The target is a bacterial NAD-dependent epimerase/dehydratase, or possibly one domain of it: MGNKGKILVTGGRGFIGVNLIQPLLQSRDVRVLDNLQRASPTGWQNQAADFFQGDVLEPGSLVPAFTDVPKVIHLAAYGSVVESVADPTSNFAVNVHGTLNVMNAAVEAGVERLIFASTGGALIGDATPPVDERSLPKPISPYGASKLCGEAYCHAFAKSYHLETVCLRFGNVYGPHSAHKKGAVTTFIKALMKDEPIVIYGDGSASRDYIHVEDLGSGIAAALEVPVEGSETFHLASGRETTVLELADILRQVAGKPHHPIHFKAARRGEVSRNFATYEKARCAFGFKPKWRLEDGLAATWEWFISQGEHVFSVEATDS

The starting design is a 63-residue minibinder: MSRRERREEIARLRRLIRRFRRLLRHFQDKIRTGENTSEFAKRLIRIYKQNIRKYERELRRLR

Co-folded model of the target and the binder:
């Protein structure tokens, strides 16, 4: 087998990155760029990937990592809707300006393809689900707006600068190495482990599409080789609508605590009410098919958190 | 360097040179037709020419 060249993963020490890179290393040379601000505390320490410390806000820091790289997976971003509402300027800087810096670096280095980590529901906004790639984007948060900006630059750079781009709209990702995340799965698991009430913002009727990080990773890996002309966009989602209350109920059963208390607080700004997508376009283009049932994936994620013990509580929560 | 490693490095360099030559022609055409005469496009042309010369030199050292 010939040398296919290095794959650069920005944000490769974050939650998605550590789970994506381990399988990739079995068949590819992988290089990681990360500023370590939102890195996972676990999962990367024994990976045989070249590491370059750099920041998407510092264009000069990107240059060494992009040398001789035919393909880039751009994961580095701020991933929180709530944080973006609180600090839209910081969200814009990292997610929009930082993405432009990455794309400029890619074009200068002769990168052939860039995989852009986009989002589904936050980008689309309040549309009747299931959404697909034809749904009109109407984001209701700075986070969703920032990802729409990134998708727009991907399409523009494909036409203007001969850079193939694949925009991948992620569902709500869960799985191992997520102890530093602020999402519902991590926070609910931690509450169950500490015997503290689960907190739901709103009445629990909001819904999301939860996708296991292994299924997401298989879709990202397939996107490295999918035939595209210029730029393409795909939802990578489970296709299953799950309410926040249903999520809590599943996790209570997994933990063996079916009557664990749930406390409700006021809904938070910028959050979409219903959010799930079809993956039919990805299925047709590169055979994408999520393998994890949510119940099984959450049970496995619970077991991972249990196996880490009290170390999961010593990690400051972030959203990457 | 093993014989396999040298063949792989030669193949890598050839792929890089082909990529930069395609990019160079693309932006030279945009300059020629007036579609993109920006300083950014001219900078890319300079970068691509430099990389082609660099990798062609490296390829000659291995062959």
């Amino acid at each position: 087998m010939g040398n296919k060249g290095k794959i650069l993963v920005t944000g490769g020490r974050g939650f998605i990155g550590v789970n994506l890179i381990q399988p990739l290393l079995q068949s590819r040379d992988v290089r990681v760029l990360d500023n370590l601000q939102r890195a996972s505390p676990t999962g990367w320490q024994n990976q045989a990937a070249d590491f370059f410390q750099g920041d998407v806000l510092e264009p000069g820091s990107l240059v060494p990592a992009f040398t001789d790289v035919p393909k880039v997976i751009h994961l580095a971003a701020y991933g929180s809707v709530v944080e973006s509402v609180a600090d839209p300027t910081s969200n814009f800087a990292v997610n929009v300006h930082g993405t432009l810096n990455v794309m400029n670096a890619a074009v200068e280095a002769g990168v052939e393809r860039l995989i852009f980590a986009s989002t589904g529901g936050a980008l689309i906004g309040d549309a009747t689900p299931p959404v697909d790639e034809r749904s009109l984007p109407k984001p209701i948060s700075p986070y969703g707006a920032s990802k729409l900006c990134g998708e727009a630059y991907c399409h523009a750079f494909a036409k203007s600068y001969h850079l193939e781009t694949v925009c991948l709209r992620f569902g709500n990702v869960y799985g191992p190495h997520s102890a530093h995340k602020k999402g519902a799965v991590t926070t609910f698991i931690k509450a169950l482990m500490k015997d503290e009430p689960i907190v739901i913002y709103g009445d629990g009727s909001a819904s999301r599409d939860y996708i296991h990080v292994e299924d997401l990773g298989s879709g990202i890996a397939a996107a490295l080789e999918v035939p595209v002309e210029g730029s393409e966009t795909f939802h990578l989602a489970s296709g299953r609508e799950t309410t926040v209350l249903e999520l809590a109920d599943i996790l209570r059963q997994v933990a063996g605590k079916p009557h664990h208390p749930i406390h409700f607080k006021a809904a938070r700004r910028g959050e979409v009410s219903r959010n799930f997508a079809t993956y039919e376009k990805a299925r047709c283009a590169f055979g994408f098919k999520p393998k994890w049932r949510l119940e099984d994936g959450l049970a496995a994620t619970w077991e991972w958190f249990i196996s880490q013990g009290e170390h999961v509580f010593s990690v400051e929560a972030t959203d990457s | 360097m093993s014989r396999r490693e040298r063949r792989e490095e030669i193949a890598r360099l050839r792929r890089l040179i082909r990529r930069f030559r395609r990019l160079l022609r693309h932006f030279q055409d945009k300059i020629r037709t007036g579609e993109n005469t920006s300083e950014f496009a001219k900078r890319l042309i300079r970068i691509y020419k430099q990389n082609i010369r660099k990798y062609e030199r490296e390829l000659r050292r291995l062959r």

The binder lays two helices across a site made of target helices and loops. The helical part includes Asn104, Val107, Glu108, Ala109 and Lys159 to Tyr161. The loops supply the first five residues of the chain, Asp68 to Pro70, Gly110 to Glu112, and His162. Every structure and outcome here is a prediction, and none rests on a binding measurement.

## Round 1: Leu16Arg

Leu16, on the binder's first helix, rests against the target's Asp68. What happens with arginine there?

The mutation is expected to help, and it becomes the running best. Arg16 forms salt bridges with the target's Asp68 and Glu112 and hydrogen bonds to the backbone of Ala109 and Gly110. The binder's Tyr55 also picks up contact with Asp68. A long, positive side chain probably suits this acidic spot better than a hydrocarbon.

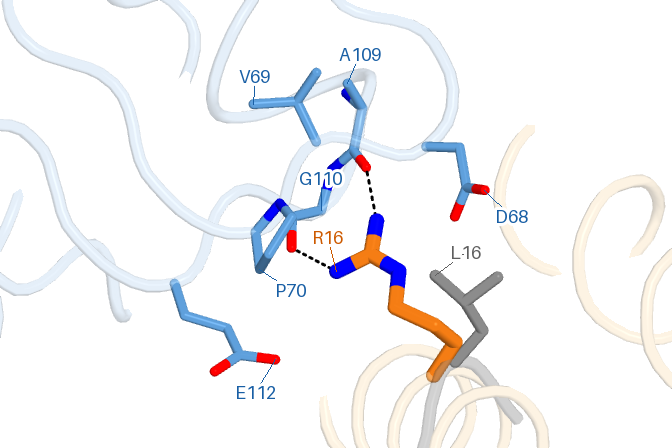
Leu16Arg near Asp68, Ala109, Gly110 and Glu112, with the old side chain in gray, the new one in orange and target residues in blue. In every panel, a dashed line is a polar contact in that particular model; only those that persist from model to model count as bonds in the text.

## Round 2: Tyr55Trp

On the second helix, Tyr55 now lies against the target's Asp68 and hydrogen bonds to it. How does tryptophan compare?

It is expected to hurt badly, so Tyr55 stays. The variant has no reliable predicted placement on the target. Tryptophan is bulkier and lacks the hydroxyl, so it may be unable to meet Asp68 in the same way.

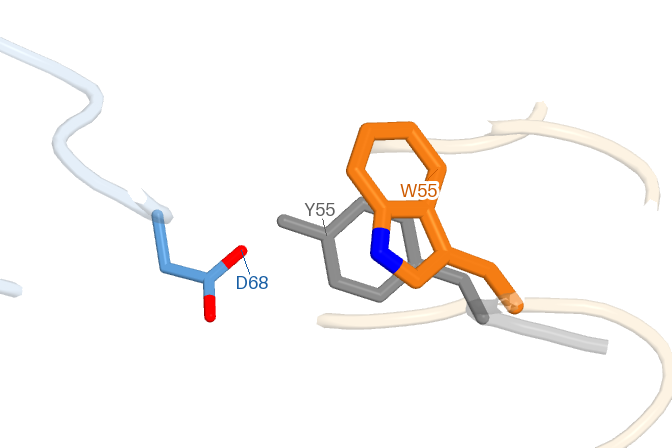
Tyr55Trp beside the target's Asp68.

## Round 3: Phe40Trp

Phe40, also on the second helix, touches the target's Tyr161. What does a larger ring do here?

This change is expected to help and joins Arg16 in the running best. Trp40 keeps the Tyr161 contact, reaches the target's Asn104 and Val107, and hydrogen bonds to Glu108. The likely advantage is that its ring covers more surface while offering an NH to the acid.

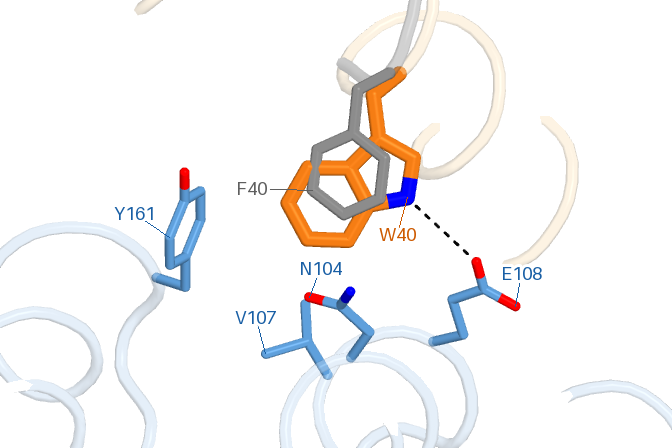
Phe40Trp with the target's Asn104, Val107, Glu108 and Tyr161.

## Round 4: Glu8Met

Early in the first helix, Glu8 sits against the target's Gly2. Does swapping it for methionine matter?

Little difference is expected, and Glu8 is retained. Methionine makes the same contact, which suggests that the charge counts for little here.

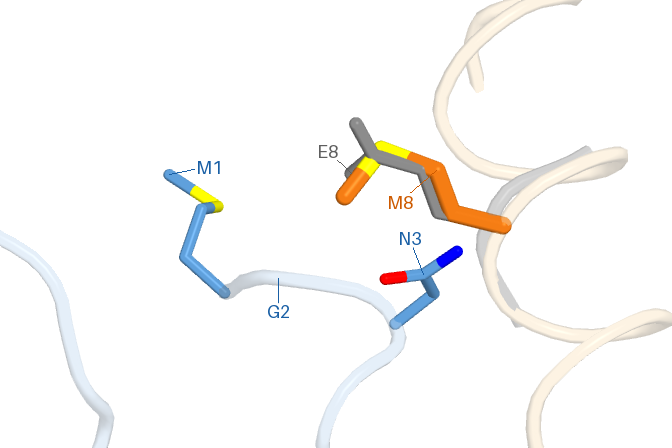
Glu8Met next to the target's Met1, Gly2 and Asn3.

## Round 5: Phe27Leu

The binder's Phe27, late in the first helix, leans on the target's Tyr161. What if leucine takes its place?

The prediction is about even, leaving the running best unchanged. Leu27 has no consistent contact with the target, and the binder's Arg22 leaves His162. Meanwhile, the binder's Glu9 and Tyr48 gain contacts with Asn3 and Glu108, respectively. Either these compensate or the ring contributes little.

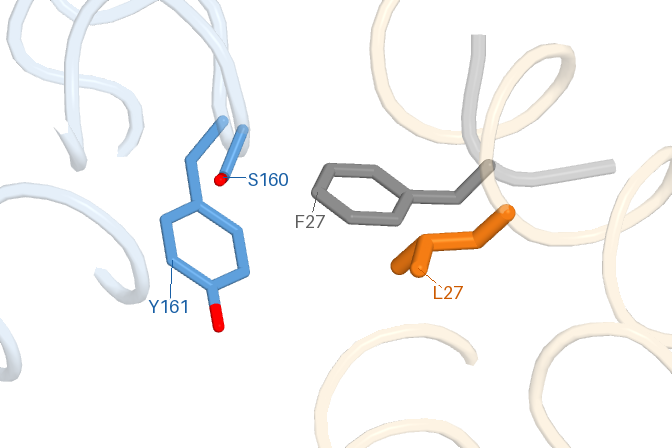
Phe27Leu near the target's Ser160 and Tyr161.

## Round 6: Phe27Trp and Trp40Tyr

Both binder rings touch the target's Tyr161, and Trp40 also meets Asn104, Val107 and Glu108. What comes of enlarging one and shrinking the other?

Together they are expected neither to help nor to hurt, and neither is kept. Each new ring touches only Tyr161. Elsewhere on the binder, Glu9 gains a hydrogen bond to Asn3, and His26 gains one to His162 as Arg22 loses touch with it. Gains may offset losses, but the two mutations cannot be judged separately.

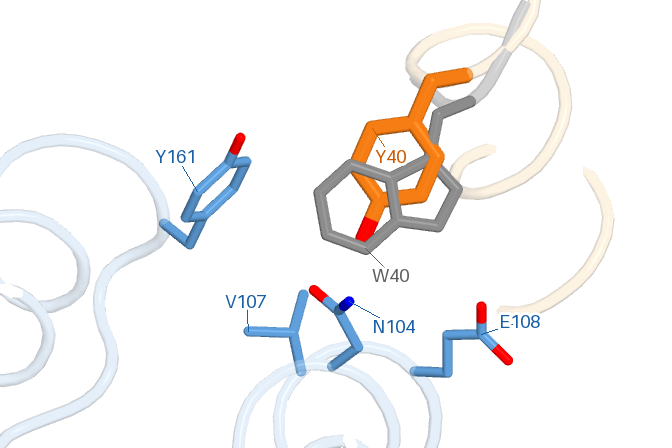
Trp40Tyr with the target's Asn104, Val107, Glu108 and Tyr161.

## Round 7: Glu8Gln and Tyr55Trp

The binder's Glu8 touches the target's Gly2, while Tyr55 hydrogen bonds to Asp68. How do glutamine and tryptophan fare as a pair?

They are expected to hurt severely and are dropped. No convincing complex emerges. Tyr55Trp did the same alone in round 2, making it the likely cause.

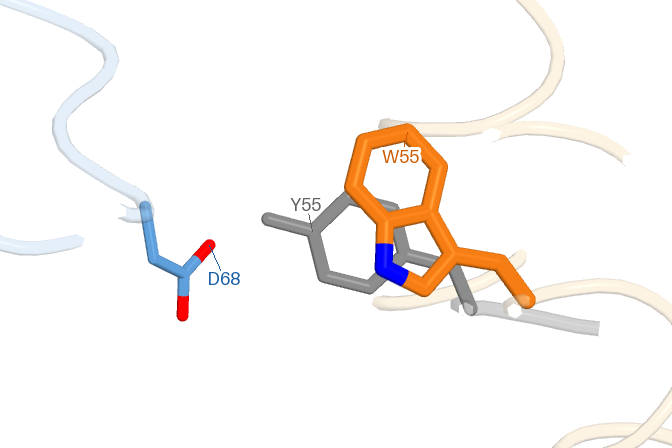
Tyr55Trp, from the double mutant, beside the target's Asp68.

## Round 8: Leu23Lys

Leu23, on the first helix, nestles against the target's Gly110 and His162. What would lysine make of that spot?

The mutation is expected to hurt a great deal, and leucine remains. The binder's position on the target becomes uncertain. Putting a charge into a close nonpolar contact is a plausible cause.

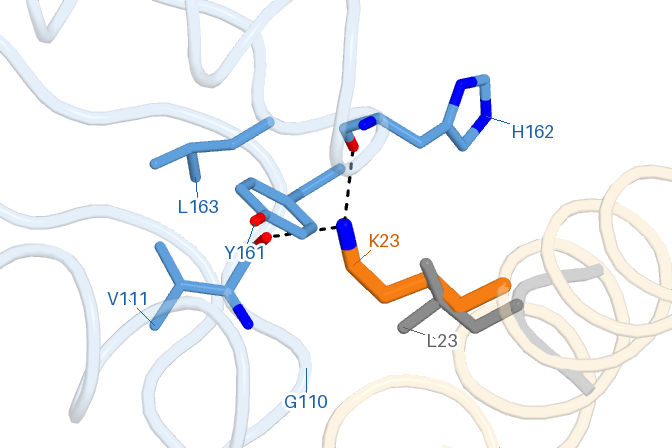
Leu23Lys among the target's Gly110, Val111, Tyr161, His162 and Leu163.

## Round 9: Arg43Met

From the second helix, Arg43 forms a salt bridge with the target's Glu108. What is the effect of methionine, long but uncharged?

It is expected to hurt heavily and is set aside. With no dependable complex to inspect, the simplest inference is that the charge pairing helps hold this helix in place.

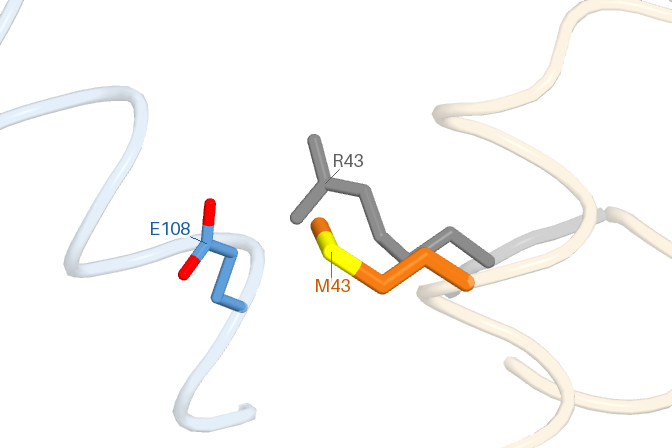
Arg43Met opposite the target's Glu108.

## Round 10: Arg15His

Arg15, on the first helix, pairs with the target's Glu112 but also lies near the positive Lys71. How does histidine handle these neighbors?

The expected effect is roughly neutral, so Arg15 carries on. His15 rests on Glu112 and hydrogen bonds to it. Relief from repulsion may balance the lost salt bridge.

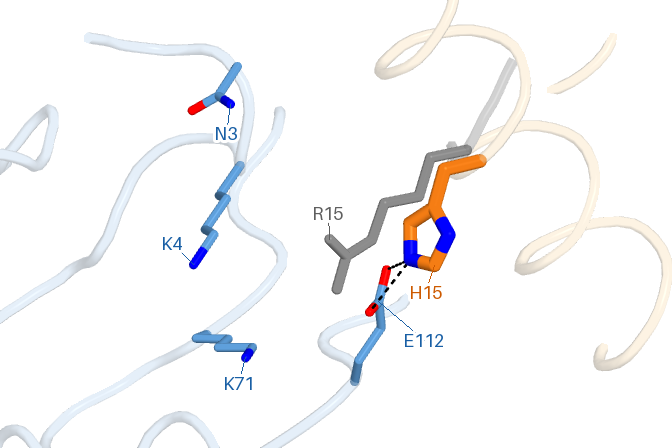
Arg15His with the target's Asn3, Lys4, Lys71 and Glu112.

## Round 11: Leu23Thr

Back at the binder's Leu23, which contacts the target's Gly110 and His162, what does a small, neutral threonine do?

Threonine is expected to hurt sharply and is discarded. The variant finds no trustworthy binding arrangement. Since threonine is uncharged, the loss of leucine's nonpolar bulk is a better common explanation than charge alone.

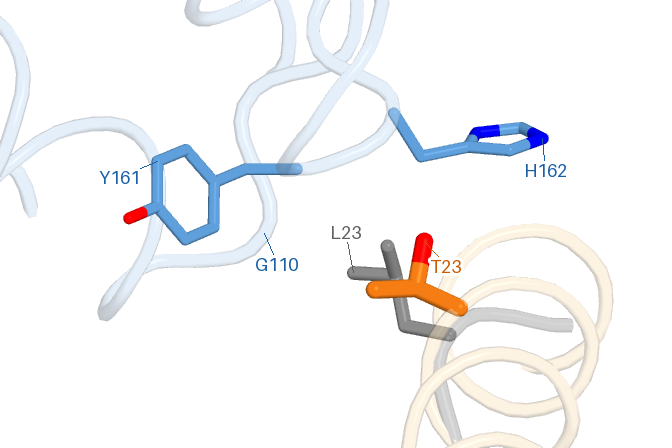
Leu23Thr, laid onto the earlier design's pose, near the target's Gly110, Tyr161 and His162.

## Round 12: Leu44Phe

On the second helix, Leu44 fits against the target's Val107 and Glu108. How does phenylalanine fare there?

This swap is expected to hurt greatly, and Leu44 is kept. The binder can no longer be placed with confidence. Both residues are hydrophobic, so the trouble is probably the ring's size or shape.

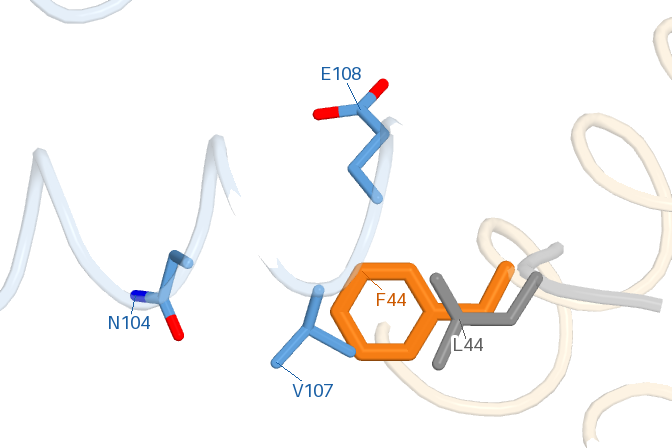
Leu44Phe with the target's Asn104, Val107 and Glu108.

## Round 13: Leu23Gln

Glutamine is close to leucine in size. What happens when it takes over Leu23's place against the target's Gly110 and His162?

It is expected to hurt, though less than lysine or threonine, and is not adopted. Gln23 hydrogen bonds to the backbone of the target's Tyr161, but leucine's packing is gone, as is the salt bridge from the binder's Arg12 to Asp68. All three replacements are more polar than leucine, suggesting that this position needs a nonpolar fit.

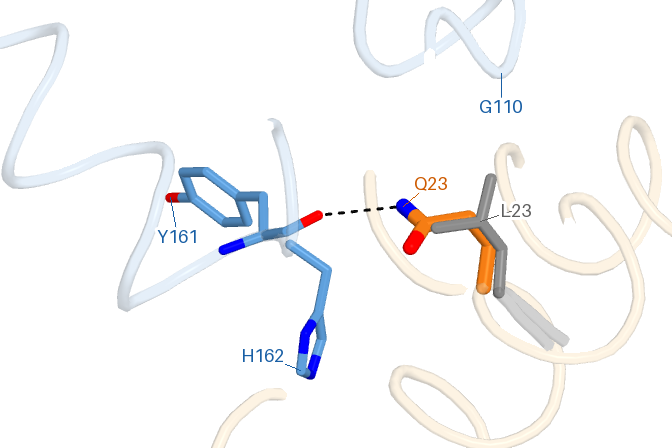
Leu23Gln near the target's Gly110, Tyr161 and His162.

## Round 14: Arg43Lys and Leu44Glu

The binder's Arg43 pairs with the target's Glu108, and Leu44 touches both Val107 and Glu108. What follows from putting lysine and glutamate in their places?

The combination is expected to hurt substantially, and the running best stands. No credible complex is predicted. Glu44 would put an acid beside Glu108, and lysine may not reproduce arginine's reach, but neither mutation is tested alone.

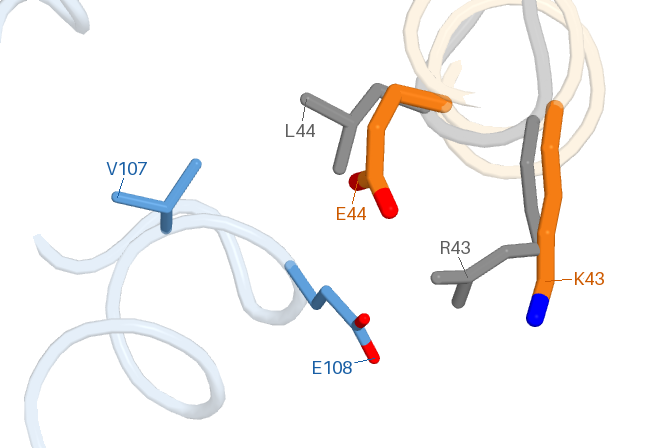
Arg43Lys and Leu44Glu, laid onto the earlier design's pose, with the target's Val107 and Glu108.

## Round 15: Arg12Tyr

Arg12, on the first helix, makes a salt bridge with the target's Asp68. What does trading it for tyrosine bring?

The trade is expected to help, giving a new running best. Tyr12 lies along the target's Asn3, Lys4 and Gly5. The binder's Glu9 gains a hydrogen bond to Asn3, and Arg16 now touches Pro70. A flat ring covering this loop seems to be worth more than the bridge, perhaps because Asp68 has other partners.

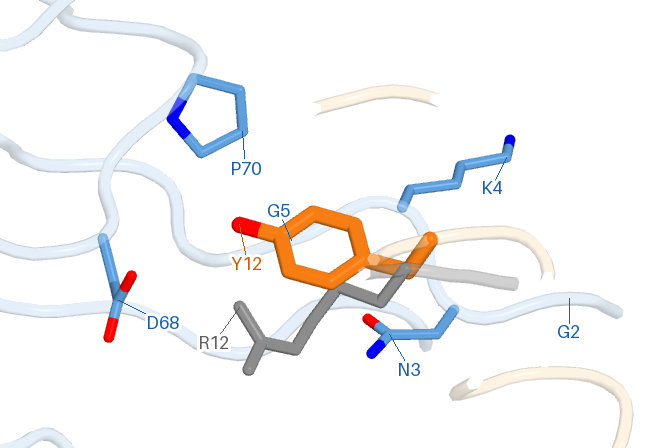
Arg12Tyr with the target's Gly2 to Gly5, Asp68 and Pro70.

## Round 16: Arg19His and His26Tyr

On the first helix, Arg19 touches the target's Glu112 and hydrogen bonds to the backbone of Gly110, Val111 and His162. His26 bonds to the Ser160 backbone and to His162, which it also rests on. What do histidine and tyrosine do in their places?

The pair is expected to help, and both enter the running best. His19 keeps only the Gly110 bond and the Glu112 contact. Tyr26 bonds to the Lys159 backbone and spreads across Ser160, Tyr161 and His162. The binder's Leu23 regains contact with His162, while Arg16 loses its bond to Ala109. Broader packing may outweigh the lost hydrogen bonds, though the credit cannot be assigned to either mutation.

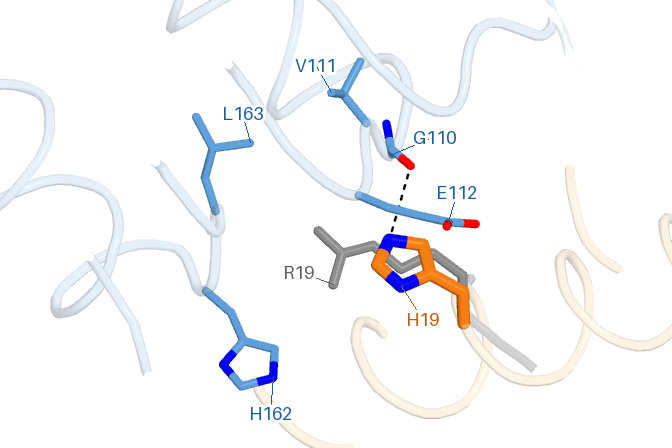
Arg19His with the target's Gly110, Val111, Glu112, His162 and Leu163.

## The best design

The overall best carries Arg12Tyr, Leu16Arg, Arg19His, His26Tyr and Phe40Trp: MSRRERREEIAYLRRRIRHFRRLLRYFQDKIRTGENTSEWAKRLIRIYKQNIRKYERELRRLR

Together these mutations are expected to help greatly relative to the start, and the interface is predicted with confidence.

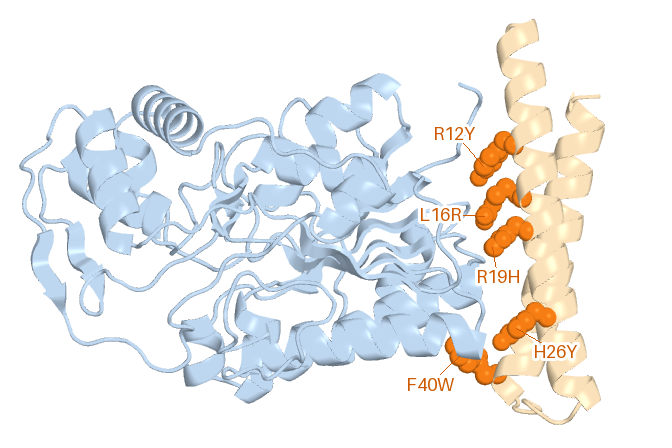
The final complex, with the target in pale blue, the binder in pale orange and the changed side chains as orange spheres.

## What this target wants

The predictions favor positive or hydrogen-bonding partners for the target's acids: Arg43 for Glu108, Arg16 for Glu112 and nearby backbone, and Tyr55 for Asp68, which also pairs with the binder's Lys54 in the best design. They favor leucine at binder position 23, against His162, and at 44, against Val107 and Glu108.

Aromatic rings do well where they cover more target surface: Tyr12 along Asn3 to Gly5, Trp40 from Asn104 across to Tyr161, and Tyr26, tested only with His19, over Ser160 to His162. Binder positions 8, 15 and 27 tolerate the replacements tried.

The predictions argue against polar residues at 23, removing the charge at 43, phenylalanine at 44, the Lys43 and Glu44 pair, and tryptophan at 55.